# Variants of a minibinder against a Lactobacillaceae SDR family oxidoreductase

The target was an SDR family NAD(P)-dependent oxidoreductase from Lactobacillaceae.

Target sequence: MSELTGKVAIVTGGSSGIGLATCQRLVKDGAIAISADLEAPEDSRIKFVKTDVTDQRSLQNLVETVVRQYHQIDILVANAGITEHKAGVADLDVANWQRVIDVDLTGVVLTDKYVVQQMVKQQSGSVINMSSILGCVKNLV

Starting binder sequence: STEKVFFKNDQELIDFIISEIKSARPNTILPVDILIESKTEDGILATVTTLEGIEKFKHKYGLN

This is the structural model for those sequences.
């Protein structure tokens, strides 16, 4: 019996790279793995909900869709939305500084906000947040 | 708690992620943050932070 049988997992950025490999491992362990990404994964064992992690309505739709179909969200791997400089620091002023931080954090923070709201209702959930120093920190130091 | 962790390759990083997921306890939400500091042919250096308690997380992000 697989250790994650019956668990429902959302992986942002789950259609490529580390996200895809994580989805594949979750499926191997018996979970329902849902990629929340802009493009569908090329692995038919992985479910897909088209999601823009920088768009609050897209994230609300993700949670609503998953809860409607699967009734719970047990696992979140927040992997998308941490990318290289979506907002350049060359134009930095106080408001732009806040925007750079928000852009680098937005995907994880917004995803966590909506998914964890559901997990709080369930009083259960596992959350893994991944980010990269190349996208987040090099221009701040 | 915050620790630096070295992963030999992507497989070890994924093994860690799955291990953290499998160690989740009933009636708790304990987020784990993984910050990738470098990725080279020798491996992956990351800073792993376990956020203390879901209540701190909810307060930080205005949840509930």
């Amino acid at each position: 019996m697989s250790e994650l049988t019956g668990k429902v997992a959302i992986v942002t950025g789950g259609s490529s790279g580390i996200g895809l490999a994580t989805c594949q491992r979750l499926v191997k362990d018996g979970a329902i793995a849902i990629s929340a990404d802009l493009e569908a994964p090329e692995d038919s064992r992985i479910k897909f909900v088209k999601t823009d992690v920088t768009d609050q309505r897209s994230l609300q739709n993700l949670v609503e869709t998953v809860v409607r179909q699967y009734h719970q969200i047990d696992i979140l791997v927040a992997n998308a939305g941490i990318t290289e400089h979506k907002a350049g620091v060359a134009d930095l002023d106080v408001a732009n500084w806040q925007r750079v931080i928000d852009v680098d954090l937005t995907g994880v923070v917004l995803t966590d906000k909506y998914v964890v709201q559901q997990m709080v209702k369930q009083q259960s959930g596992s959350v893994i947040n991944m980010s990269s120093i190349l996208g987040c920190v090099k221009n701040l130091v | 708690s915050t620790e630096k962790v070295f992963f030999k390759n992507d497989q070890e990083l994924i093994d860690f992620i799955i291990s953290e997921i499998k160690s989740a306890r009933p009636n708790t939400i304990l987020p784990v943050d993984i910050l990738i500091e470098s990725k080279t042919e020798d491996g992956i250096l990351a800073t792993v932070t376990t956020l203390e308690g879901i209540e701190k997380f909810k307060h930080k992000y205005g949840l509930n």

All structures and binding effects described here were predicted by computation, and none was measured.

## Step 1. Pro31→Val

Pro31→Val was predicted to boost binding over the starting design and became the baseline. In the binder's second strand, both side chains rested against target Val127. Neighbouring Leu30 gained backbone hydrogen bonds to target Gly125 and Val127, and binder Ile54 reached target Gln123. Binder Ile34, Tyr61 and Leu63 lost contact with target Ile128, Val109 and Lys113, respectively. Proline distorts β-strands whereas valine suits them, so the benefit probably came from better strand pairing.

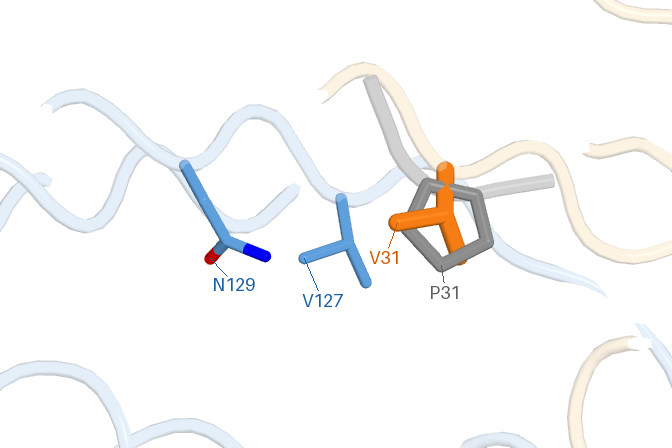
Pro31→Val is shown near target Val127 and Asn129, with the old side chain gray, the new one orange and target residues blue. Dashes in these pictures mark polar contacts in a single prediction; the discussion ignores those that don't recur across predictions.

## Step 2. Tyr61→Asn

Tyr61→Asn left predicted binding about the same and was not retained. From the binder's second helix, tyrosine had hydrogen-bonded to target Asp112 and lain against it and Val116. The shorter asparagine made no lasting contact, suggesting that these interactions were dispensable.

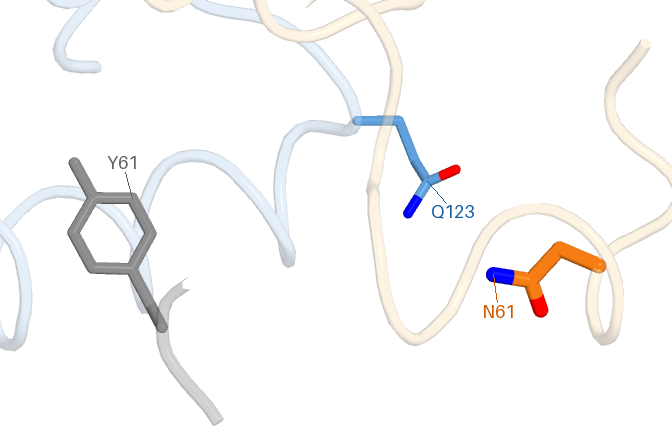
Tyr61→Asn is shown with target Gln123, the old binder superposed on the new pose.

## Step 3. Leu13→Val + Tyr61→Asp

With Leu13→Val + Tyr61→Asp, the modelled interface neither improved nor deteriorated, and the baseline stood. In the first helix, Val13 settled against target Ile18 and Met130, which leucine had only grazed. Asp61 gave up the tyrosine's contacts with target Asp112 and Val116, and binder Leu63 also parted from Val116. The two changes may have offset each other, or each may have mattered little.

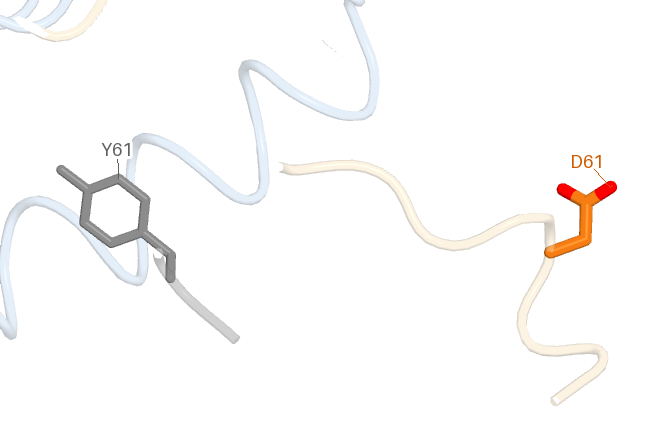
Tyr61→Asp is shown with the old binder superposed on the new pose and no target residue near enough to draw.

## Step 4. Lys22→Arg

Lys22→Arg had no clear effect on predicted binding, so lysine stayed. This first-helix residue had formed salt bridges with target Glu3 and Asp29 while lying near the like charge of target Arg25. Arginine preserved the Asp29 bridge and contact with target Leu4, reached Met1 and hydrogen-bonded to the Ser2 backbone. It lost both the Glu3 bridge and the close approach to Arg25, apparently an even exchange.

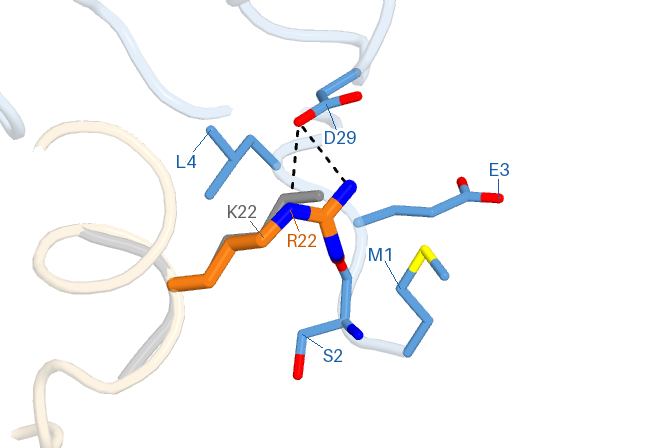
Lys22→Arg is shown with target Met1, Ser2, Glu3, Leu4 and Asp29.

## Step 5. Glu20→Met + Leu63→Val

After Glu20→Met + Leu63→Val, the modelled interface improved, and both changes entered the baseline. Met20, in the first helix, only brushed target Ile128, as glutamate had. In the binder's terminal loop, residue 63 shifted from target Val116 to Val120, while binder Ile29 lost its contact with Val120. Removing a charge beside a nonpolar surface may have helped, as may the repositioned tail, but neither change was tested alone.

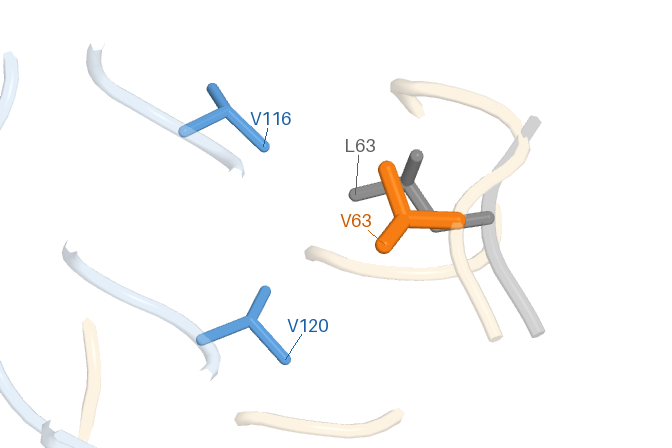
Leu63→Val is shown with target Val116 and Val120.

## Step 6. Met20→Tyr

Met20→Tyr was predicted to diminish binding and was discarded. Like methionine, tyrosine scarcely reached target Ile128. Elsewhere, binder Lys22 lost its salt bridge to target Glu3, binder Ile36 its backbone hydrogen bond to target Ile133, and binder Phe57 its contact with target Val116. Binder Ile29 and Val63 gained contacts with target Val120 and Gln117, respectively. The rigid ring may have unsettled the wider fit, although its own contacts did not explain the result.

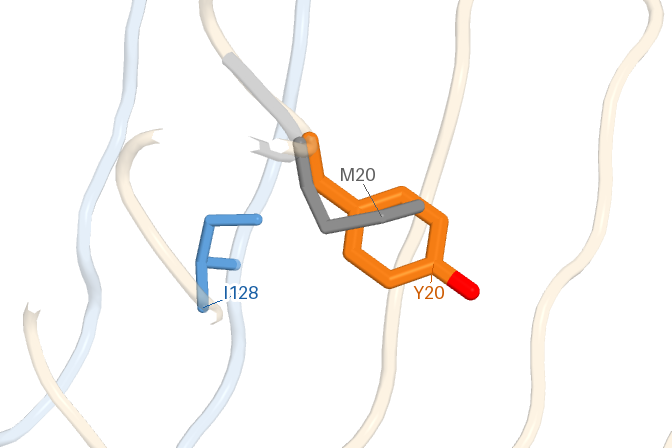
Met20→Tyr is shown beside target Ile128.

## Step 7. Gln11→Glu + Leu45→Asp

Gln11→Glu + Leu45→Asp left computed binding essentially unchanged, and neither was kept. Gln11, in the first helix, had been at the margin of target Arg25. Glutamate offered a complementary charge but formed no persistent contact. Position 45, in the third strand, did not engage the target as either leucine or aspartate.

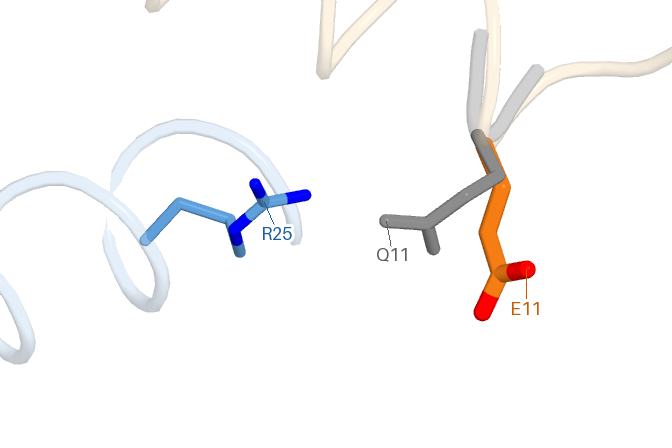
Gln11→Glu is shown near target Arg25.

## Step 8. Asp33→Tyr

Under Asp33→Tyr, predicted binding held level, and aspartate remained in the baseline. This second-strand position traded a hydrogen bond to target Asn129 for packing against the same residue. Binder Ile29 and Ile34 gained contacts with target Val120 and Ile128, respectively. However, binder Leu35 came away from target Ser131, Ser132 and Ile133, and binder Lys4 approached the like-charged target Lys138. Gains and losses seemed to balance.

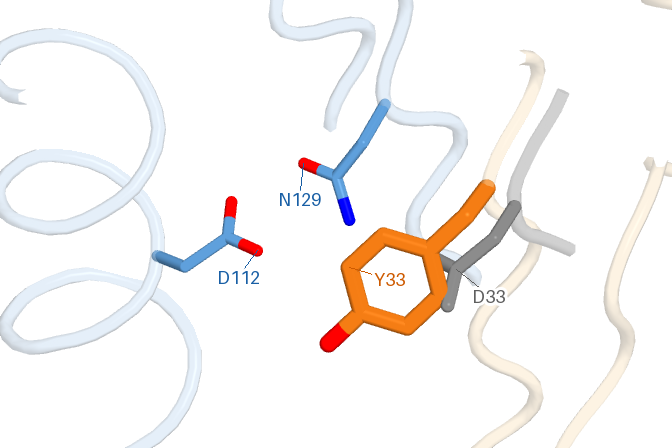
Asp33→Tyr is shown with target Asp112 and Asn129.

## Step 9. Gln11→Glu

Gln11→Glu alone made no appreciable difference to predicted binding and was set aside. Both side chains only skimmed target Arg25, and no new salt bridge appeared. Binder Asp15 already paired with that arginine, perhaps leaving little for another carboxylate to add.

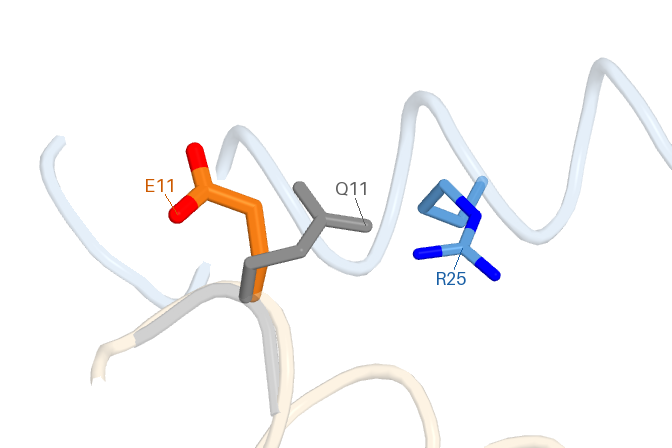
The single change Gln11→Glu is shown with target Arg25.

## Step 10. Phe57→Val

Phe57→Val improved the modelled interface and was carried forward. From the second helix, phenylalanine had pressed against target Val116, Met119 and Val120, whereas valine made only glancing contact with Val116. Binder Ile29 regained target Val120 and binder Val63 reached target Gln117, while binder Tyr61 lost a hydrogen bond to target Asn129. The ring may have crowded this region, so that a smaller side chain let its neighbours settle against the target helix.

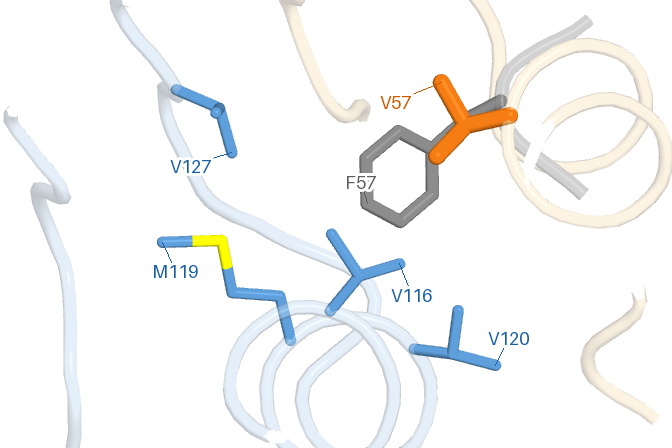
Phe57→Val is shown with target Val116, Met119, Val120 and Val127.

## Step 11. Val31→Arg

With Val31→Arg, the modelled interface deteriorated, so valine was retained. Valine had sat against target Val127, but arginine only brushed that residue and Asn129. The likely cost was replacing a compact hydrophobic contact between the paired strands with a long, charged side chain that found no acidic partner on the target.

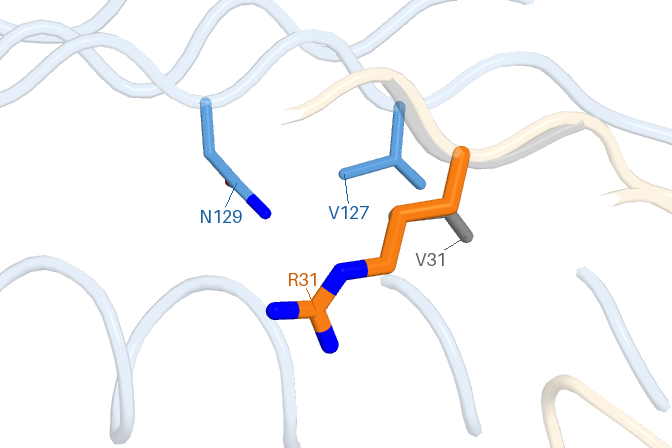
Val31→Arg is shown with target Val127 and Asn129.

## Step 12. Ile21→Thr

Ile21→Thr was predicted to leave binding much as it was, and the baseline did not move. From the first helix, isoleucine had contacted target Leu4, Ile75 and Ile128, of which threonine kept only Ile75. Binder Ile17 and Met20 now met target Val77 and Ile128, respectively, while binder Ile14, Lys22 and Val32 lost packing against target Arg25, Asp29 and Ile128. Nearby hydrophobic residues may have compensated for the smaller, more polar side chain.

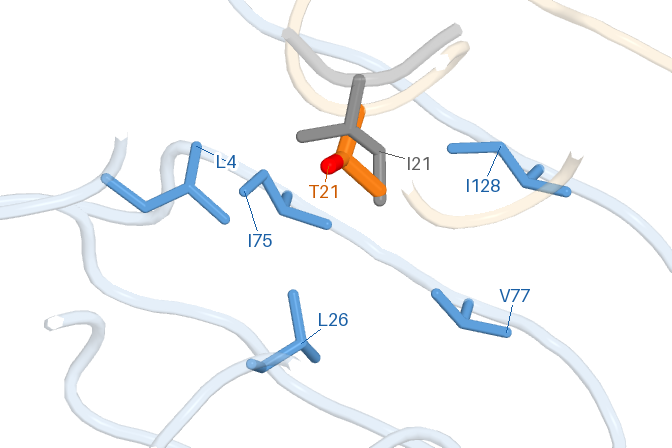
Ile21→Thr is shown with target Leu4, Leu26, Ile75, Val77 and Ile128.

## Step 13. Leu35→Ile

Leu35→Ile proved neutral for predicted binding and was not adopted. Leucine, in the second strand, had lain along target Ser131, Ser132 and Ile133, whereas isoleucine touched only Ile133. Packing against the serines therefore appeared to contribute little.

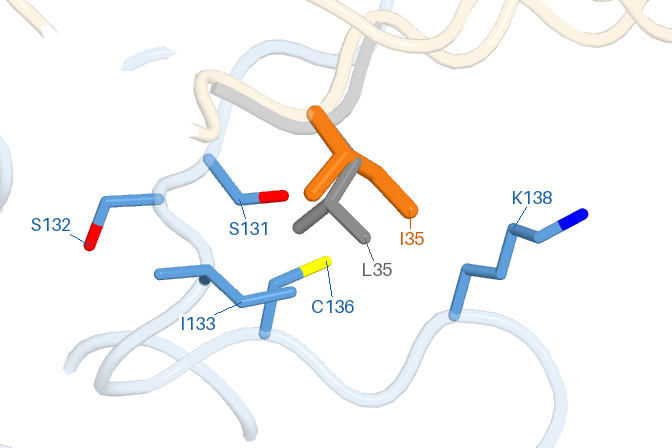
Leu35→Ile is shown with target Ser131, Ser132, Ile133, Cys136 and Lys138.

## Step 14. Leu30→His

Following Leu30→His, computed binding was comparable to that of the baseline, which kept leucine. Both residues hydrogen-bonded to target Gly125 and Val127 through the backbone, which probably explained the tolerance of this strand position. Binder Tyr61 recovered its hydrogen bond to target Asn129 without evident benefit.

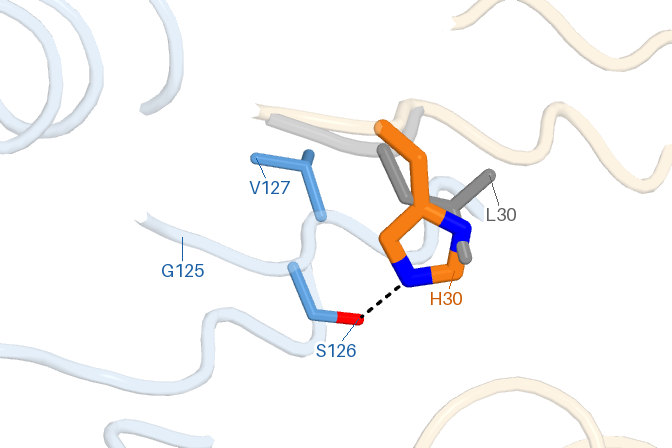
Leu30→His is shown with target Gly125, Ser126 and Val127.

## Step 15. Val31→Leu

Val31→Leu was predicted neither to boost nor to diminish binding, and valine stayed. Leucine maintained the contact with target Val127. Binder Val57 closed on target Val116, and binder Leu35 lost touch with target Ser131. Taken with proline and arginine, this suggested that position 31 needed a nonpolar residue compatible with a regular strand, with some latitude in size.

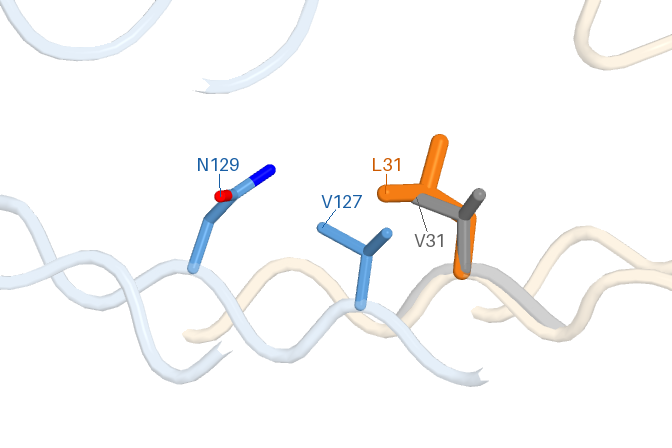
Val31→Leu is shown with target Val127 and Asn129.

## Step 16. Ile14→Pro

Ile14→Pro gave a modelled interface on a par with the baseline and was not kept. Proline preserved contacts with target Ile18 and Ala21 but not Arg25. Binder Ile17 gained target Val77, and binder Lys22 lost packing against target Asp29. Proline usually disrupts helices, and a location toward the start of the first helix may have limited that cost.

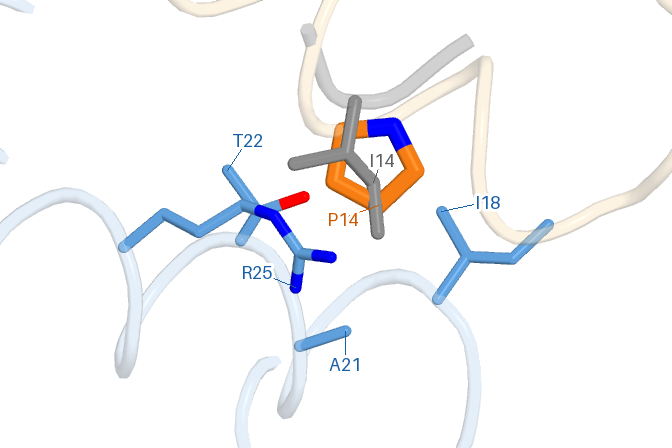
Ile14→Pro is shown with target Ile18, Ala21, Thr22 and Arg25.

## Final design

The best design was the baseline set at step 10, carrying Glu20→Met + Pro31→Val + Phe57→Val + Leu63→Val. It was predicted to bind far better than the starting design, and its interface was modelled with confidence.

Final binder sequence: STEKVFFKNDQELIDFIISMIKSARPNTILVVDILIESKTEDGILATVTTLEGIEKVKHKYGVN

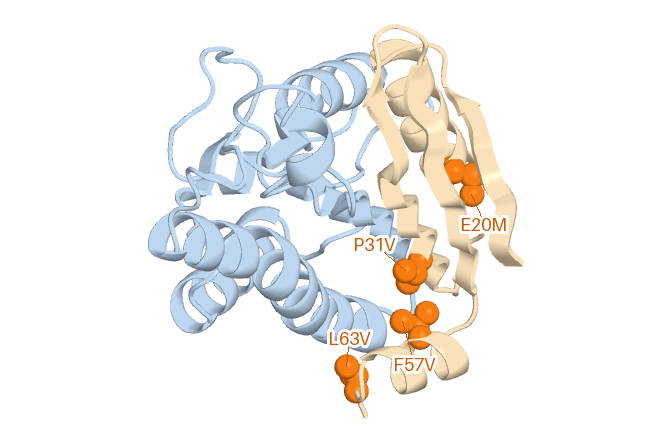
The final complex is shown with the target pale blue, the binder pale orange and the side chains that differ from the start as orange spheres.

## What the predictions favored

The predictions favored a binder strand, together with the loop residue before it, that paired backbone to backbone with the target from Gly125 to Ile133. Binder Thr28, Leu30, Val32, Ile34 and Ile36 supplied the hydrogen bonds. Position 31 did best with valine or leucine against target Val127, while positions 30, 33 and 35 tolerated the alternatives tried.

Alongside this strand, binder Leu13, Ile14, Ile17, Ile18 and Ile21 presented a hydrophobic helical face, flanked by salt bridges from binder Asp15 to target Arg25 and from binder Lys22 to target Asp29. Arginine served about as well at position 22. Near target Val116 and Val120, the models preferred valine to phenylalanine at binder position 57, and they supported Val63 only as a pair with Met20.

The residues to avoid, according to these predictions, were proline or arginine at binder position 31, tyrosine at 20 and phenylalanine at 57. Regular strand pairing and aliphatic side chains of modest size appeared to matter more than added bulk or peripheral charge.